# Swap by swap: a minibinder against deazaflavin-dependent nitroreductase

The target was a deazaflavin-dependent nitroreductase from the Terrabacteria group.

Target sequence: MASGEKESVTGLPGWLKYLNRVIIFLQRRGIAFFTFHLLTVPGRKSGKMITTPVSPITVGGKQYILSVGATGWVKNARVSGWGVLARGKREQHVKLVEIATEERRSIVREFPVQVPRGVDFFLRTGVVAAPGDPASFEAAADRIAVFRADPA

Starting binder sequence: SKEIIEALRRLVEALRARSRVELKKLNGKEEVLEAVINFMRIVLKKAANADELRMGLTPGVSLVEAVLRNYRERQ

Co-folded model of the target and the binder:
Amino acid sequence: MASGEKESVTGLPGWLKYLNRVIIFLQRRGIAFFTFHLLTVPGRKSGKMITTPVSPITVGGKQYILSVGATGWVKNARVSGWGVLARGKREQHVKLVEIATEERRSIVREFPVQVPRGVDFFLRTGVVAAPGDPASFEAAADRIAVFRADPA
Amino acid sequence: SKEIIEALRRLVEALRARSRVELKKLNGKEEVLEAVINFMRIVLKKAANADELRMGLTPGVSLVEAVLRNYRERQ
């Protein structure tokens, strides 16, 4: 179980990696949609820059990025501590600071409010229980990886 | 339902059939629209059930809208 994709999640649709490819393709041409940003982090094994679509949320004036566990970009971010967050043609170099479980609850509860279209992914993996409301996300905080993206 | 799925399949196929002509009218944007149409075809092919299809069609429709909006703004 060493591959980044296999390390992440069971239950996600087979077409998801193709969506990620299209999102990246469009954003590199300046076409952004929904809440998607591109997070680029050096690979912990290769050192090569790896780009993943993410949906940042804003809580208390700070940007946060959530994942359904120790996905590939999460593992890389834990090693690098930094990345590049992009929206369309705008890029921002960021420090990536992982948030301890005690601080996650108030942050993750905002995800279904700010990114309602992303809730189904958390539900399908079983990380968050139905109905996927703020309380459901709070209850799942210890299973949701959270990074704060600070200006570098 | 099956009717919605079949209608979407026909829409994707119709877009593909027309895309060769309409893509040239997009003034160099044809590869972008083609990539989105191909993603929608992949959703139709790889979705295991109606829920997965619904999950893929929402971003698929939004991608088409974003491309068309970008094209209109550049006309």

All structures here were computed, not measured, and each effect on binding was likewise a prediction based on how a model rated the interface.

## Trial 1: S62A+N70D

The first trial combined S62A+N70D in binder helix 3, and predicted binding improved. Binder S62 had rested against target F34, while A62 reached both F33 and F34. Binder position 70 lay against target I31 before and after, and binder V67 lost contact with target L26.

Removing a hydroxyl beside aromatic rings plausibly made a better hydrophobic match, but neither swap was tested alone, so neither could take the credit. Both were carried into the incumbent, the best design so far and the basis for the next trial.

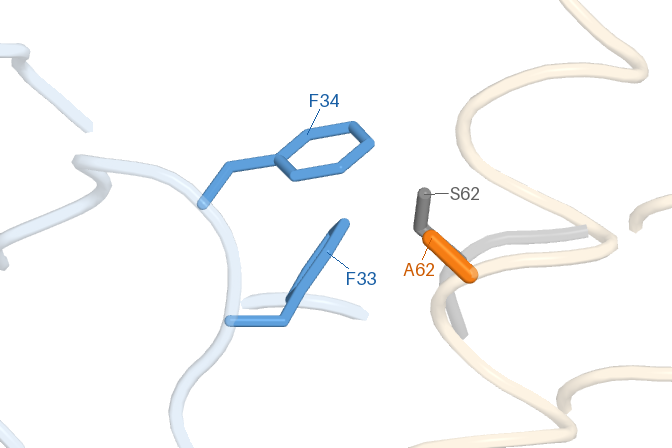
S62A is shown with the old side chain in gray, the new one in orange, and target F33 and F34 in blue. These views use one predicted model apiece and draw its polar contacts as dashes; the text counts only contacts that most of the models share.

## Trial 2: M55F

With M55F in helix 3, predicted affinity decreased, and the incumbent stayed. Binder M55 had nestled among target W15, D120, F121 and R124, whereas the variant could not be placed with confidence. Both side chains are hydrophobic, but methionine can bend to follow an irregular surface. A broad, rigid phenyl ring may have been unable to fit the same space.

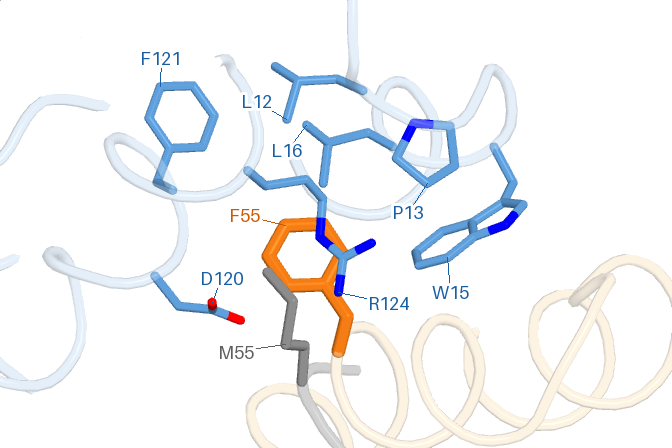
M55F is shown with target residues including W15, D120, F121 and R124.

## Trial 3: K46W+G56V

K46W+G56V, in helices 2 and 3 respectively, made predicted binding far weaker and was discarded. In the incumbent, binder K46 lay against target Y18, and binder G56 just grazed target W15. The variant had no reliable modelled position on the target. Both swaps added bulk near aromatic residues, so crowding was a reasonable suspicion, although the pair could not reveal which was responsible.

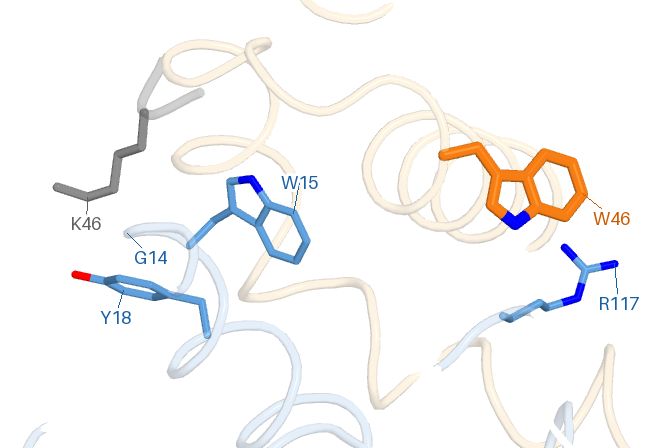
K46W is overlaid on the earlier design's pose beside target G14, W15, Y18 and R117.

## Trial 4: A62M

The predicted effect of A62M in helix 3 was negative. Binder A62 had touched target F33 and F34. Methionine kept F34 and reached target R117 but gave up F33, which binder A66 contacted instead. The longer reach brought no net benefit, suggesting that a small side chain sat more comfortably beside these rings. The incumbent kept alanine.

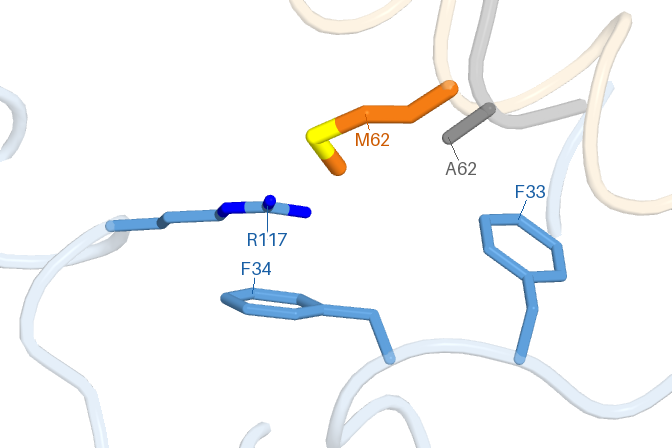
A62M is shown beside target F33, F34 and R117.

## Trial 5: G56L

G56L in helix 3 sharply reduced predicted binding and was not kept. Binder G56 had only brushed target W15, and with leucine there the model could not settle on a binding arrangement.

Unlike trial 3, this trial isolated position 56. Both variants that enlarged it fared very poorly, so glycine probably left room for the helix to approach W15. A residue with little contact can still matter for the space it leaves.

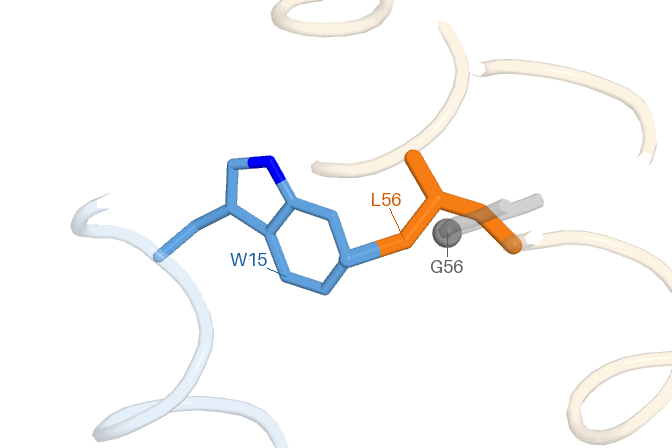
G56L is shown next to target W15.

## Trial 6: R54T

Predicted binding was weaker after R54T in helix 3, so arginine stayed. Binder R54 had formed a salt bridge with target D120, while the short, neutral threonine merely skimmed target R124.

The neighbors changed too. Binder E52 lost its packing and salt bridge with R124, and binder M55 lost contact with D120. A new backbone hydrogen bond between binder D51 and R124 apparently did not compensate for disturbing this charged patch.

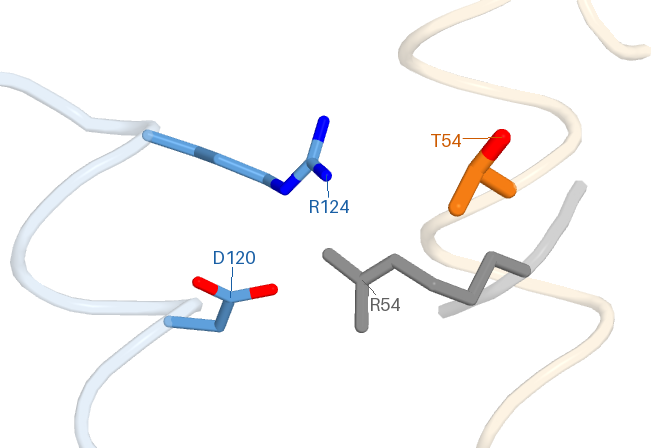
R54T is shown with target D120 and R124.

## Trial 7: P59I

P59I replaced a proline within helix 3, and predicted affinity increased. Binder P59 had contacted only target L19, whereas I59 kept that contact and added target W15 and F33.

The branched hydrocarbon probably filled this hydrophobic area more fully. Removing proline, which lacks the backbone NH used in helical hydrogen bonds, may also have steadied the helix. P59I joined the incumbent.

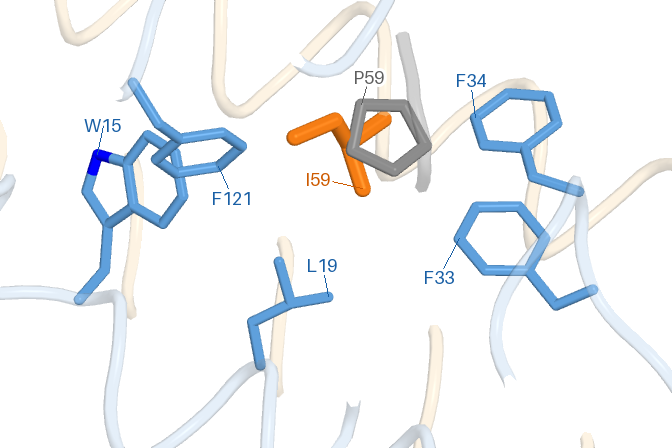
P59I is shown among target W15, L19, F33, F34 and F121.

## Trial 8: R54K

R54K in helix 3 left predicted binding essentially unchanged and was not adopted. In the new incumbent, binder R54 no longer held a consistent target contact, and lysine made none either. The contrast with R54T might have reflected the preserved positive charge. However, the two trials started from different incumbents, and this time there was no steady salt bridge to lose.

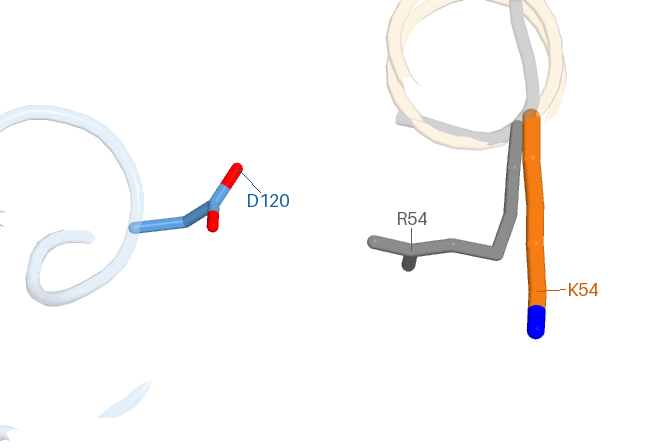
R54K is shown with target D120.

## Trial 9: K46R

The predicted effect of K46R in helix 2 was neutral. Binder K46 had leaned on target G14 and Y18. Arginine stayed against Y18 and formed a hydrogen bond to it, but no longer touched G14. An exposed hydrogen bond competes with water, which may explain why this one brought no clear gain. Lysine was retained.

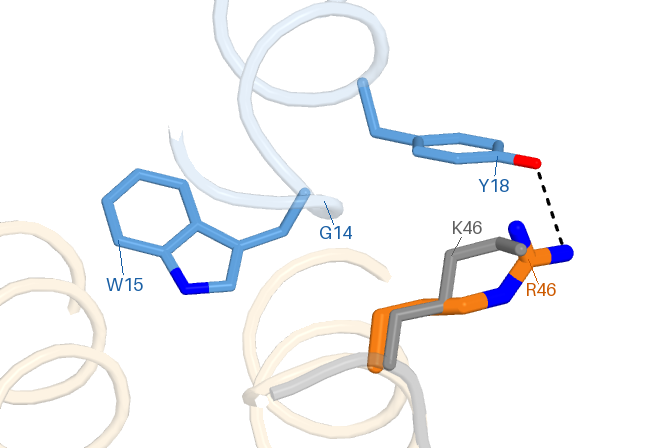
K46R is shown beside target G14, W15 and Y18.

## Trial 10: F39I

F39I in helix 2 was expected to hurt binding. The ring of binder F39 had spanned target W15, Y18, L19 and V22, and isoleucine kept all of these except W15. Target F33 also lost binder I59 and A62 as partners and gained A66.

Hydrophobic character alone seemed insufficient here, since the smaller residue lacked the ring's reach across the target helix. The incumbent kept F39.

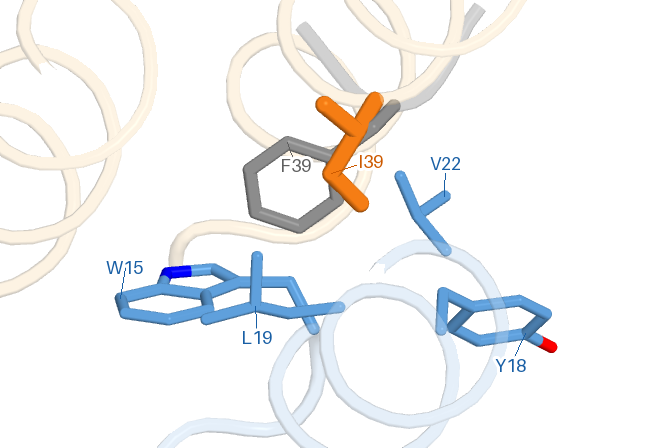
F39I is shown with target W15, Y18, L19 and V22.

## Trial 11: V32D

V32D put a negative charge into helix 2, and predicted binding became far stronger. Binder V32 had made only glancing contact with target F25, L26, R29 and I31. Aspartate settled against L26, R29 and I31 and formed a salt bridge with R29, while binder E31 shifted its packing from target F25 to R29.

The likely benefit was trading a loosely engaged hydrophobic group for a charge that complemented the arginine. Target F33 again passed from binder I59 and A62 to A66, but that shift had also accompanied the loss in trial 10, making it a poor explanation. V32D was carried forward.

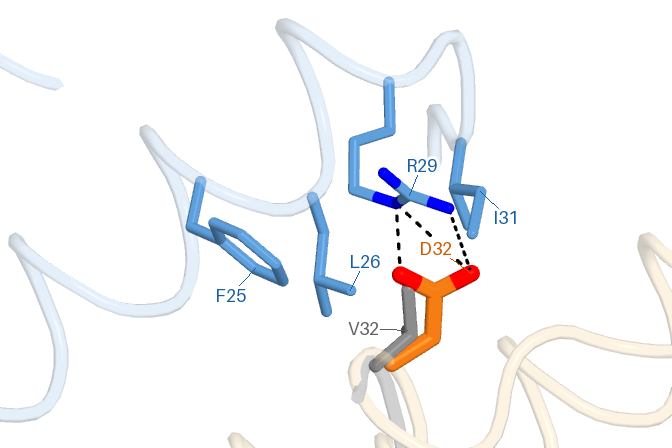
V32D is shown among target F25, L26, R29 and I31.

## Trial 12: I42S

After I42S in helix 2, predicted affinity was about the same. Serine touched target Y18 just as binder I42 had, and binder K46 gained contact with target W15. A large hydrophobic side chain appeared unnecessary at position 42, perhaps because binder F39 and K46 also covered Y18. The incumbent remained as it was.

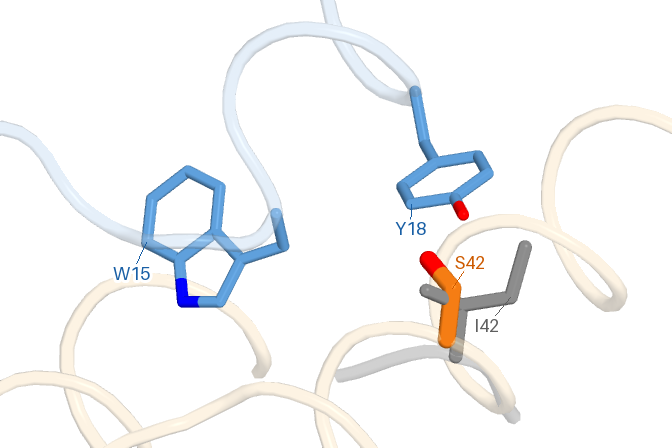
I42S is shown next to target W15 and Y18.

## Trial 13: D70M

D70M in helix 3 made no appreciable difference to predicted binding, and aspartate stayed. Both side chains lay against target I31. Such similar results from an acid and a hydrophobic residue suggested a tolerant position. They also hinted that S62A had mattered more in trial 1, without establishing it.

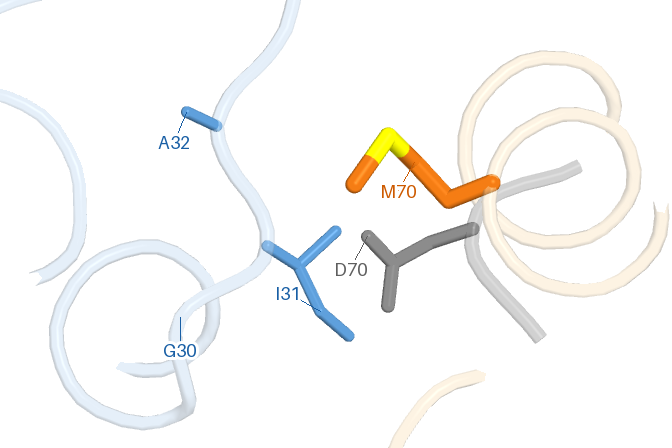
D70M is shown beside target G30, I31 and A32.

## Trial 14: D51Y

Predicted affinity decreased with D51Y in helix 3. Binder D51 had formed a salt bridge with target R124 while sitting near the like charge of target D120. Tyrosine removed that repulsion, lay against both residues and hydrogen-bonded to D120. Attractive as those contacts looked, they apparently did not replace the salt bridge, and the swap was dropped.

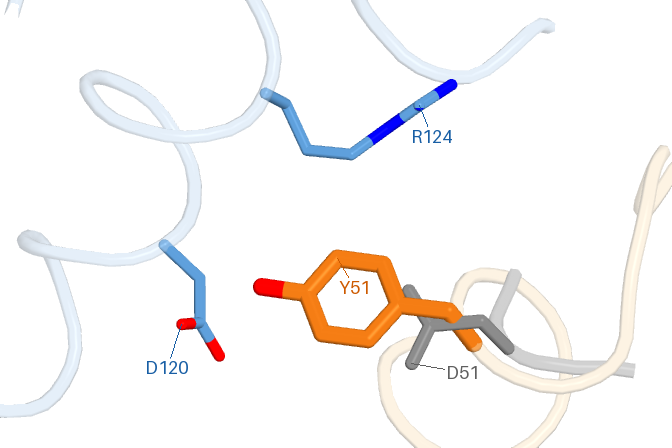
D51Y is shown with target D120 and R124.

## Trial 15: D51M

D51M, at the same helix 3 position, also reduced predicted binding. Methionine made only faint contact with target R124 and could not pair with its charge. Two different neutral replacements had now fallen short, supporting the inference that binder D51's attraction to R124 outweighed its repulsion from target D120. Aspartate was kept.

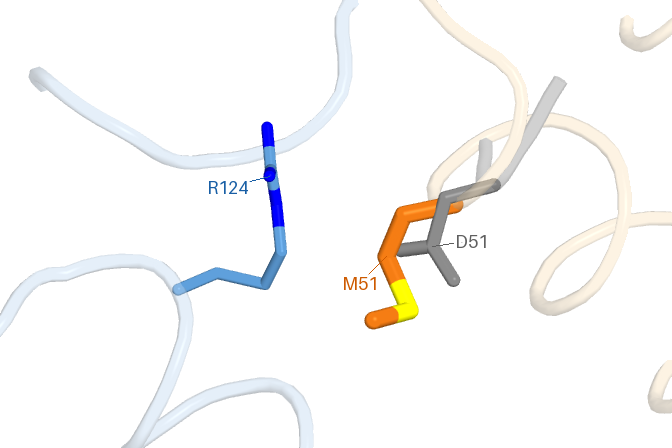
D51M is shown next to target R124.

## Trial 16: V36F

The predicted effect of V36F in helix 2 was strongly negative, and valine stayed. Binder V36 had been in light contact with target V22 and L26, and the variant yielded no trustworthy placement. Light contact need not mean an empty pocket. The ring may have crowded the target helix or the binder's own core, though no dependable new contacts were available to check this.

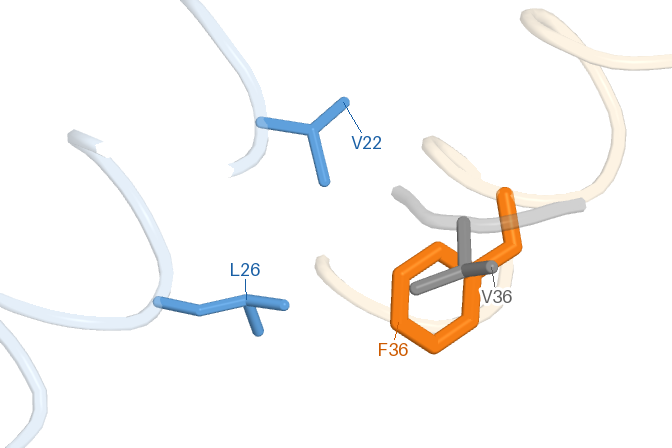
V36F is overlaid on the earlier design's pose with target V22 and L26.

## Trial 17: K29W+E31D

K29W+E31D changed a binder loop and nearby helix 2, and predicted affinity decreased steeply. Binder K29 and E31 had both rested against target R29, with E31 forming a salt bridge. The variant's position on the target was uncertain.

Aspartate kept the charge but may have been too short to bridge from position 31, or tryptophan may have obstructed the arginine. The trial could not separate these possibilities, and neither swap was kept.

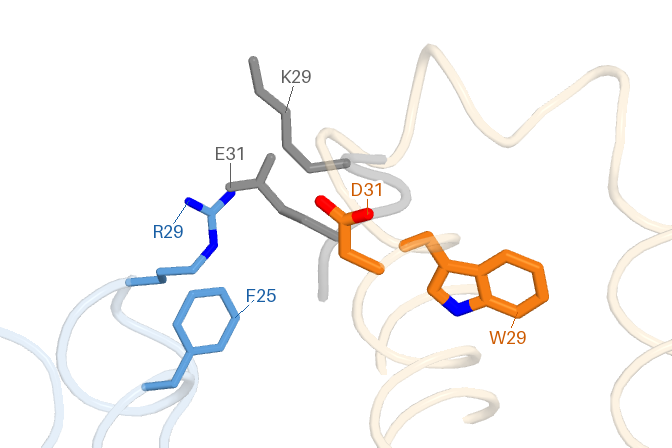
K29W+E31D is overlaid on the earlier design's pose near target F25 and R29.

## Trial 18: E31F+V43K

E31F+V43K, both in helix 2, was expected to hurt binding severely. Binder E31 had paired with target R29, and binder V43 had sat against target W15. No convincing complex emerged for the variant. One swap removed a complementary charge and the other put a charge into a hydrophobic contact, so either or both could have caused the loss. The incumbent stood.

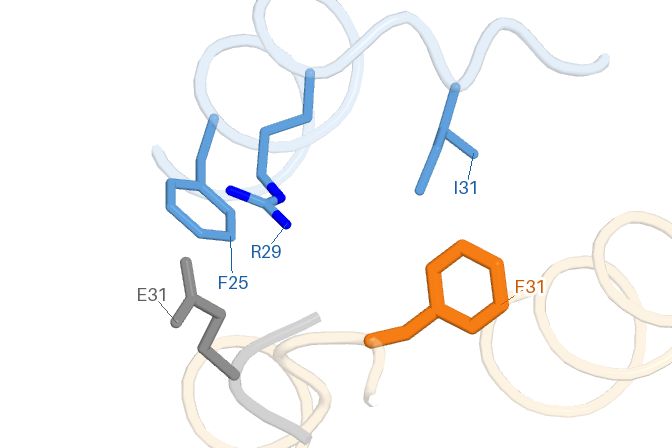
E31F is overlaid on the earlier design's pose beside target F25, R29 and I31.

## The final design: V32D+P59I+S62A+N70D

The best design overall was the incumbent from trial 11, carrying V32D+P59I+S62A+N70D. Its predicted binding was far stronger than the starting design's, and its interface was modelled with confidence.

Final binder sequence: SKEIIEALRRLVEALRARSRVELKKLNGKEEDLEAVINFMRIVLKKAANADELRMGLTIGVALVEAVLRDYRERQ

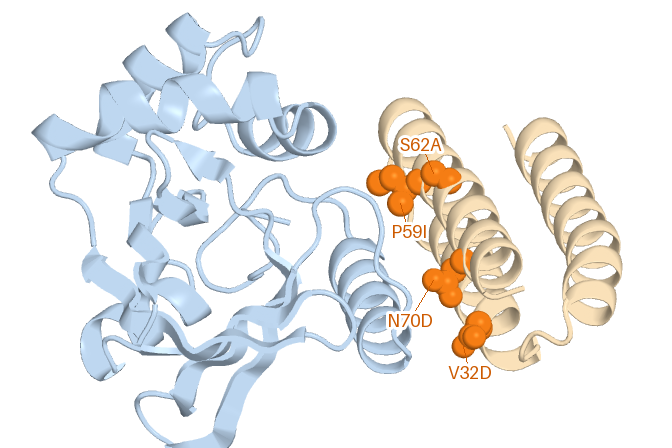
The whole final complex is shown with the target in pale blue, the binder in pale orange, and side chains that differ from the start as orange spheres.

## What this target wants from a binder

The predictions favored a closely fitted hydrophobic center over target W15, Y18 and L19. On the binder, that meant an aromatic ring at 39, flexible methionine at 55 and branched isoleucine at 59, with V43 also touching W15. Small alanine at binder position 62 suited the area around target F33 and F34.

On either side, the predictions favored acids facing arginines: binder E31 and D32 toward target R29, and binder D51 and E52 toward target R124. Single swaps supported D32 and D51 directly, while the case for E31 and E52 rested mainly on modelled contacts. Binder positions 42, 46 and 70 tolerated serine, arginine and methionine respectively, and 54 tolerated lysine.

The changes to avoid, by these predictions, were threonine at binder position 54, a smaller side chain at 39, a rigid ring at 55, a long side chain at 62 and loss of the acid at 51. The largest predicted losses from single swaps came from added bulk at 36 and 56, where valine and glycine were favored.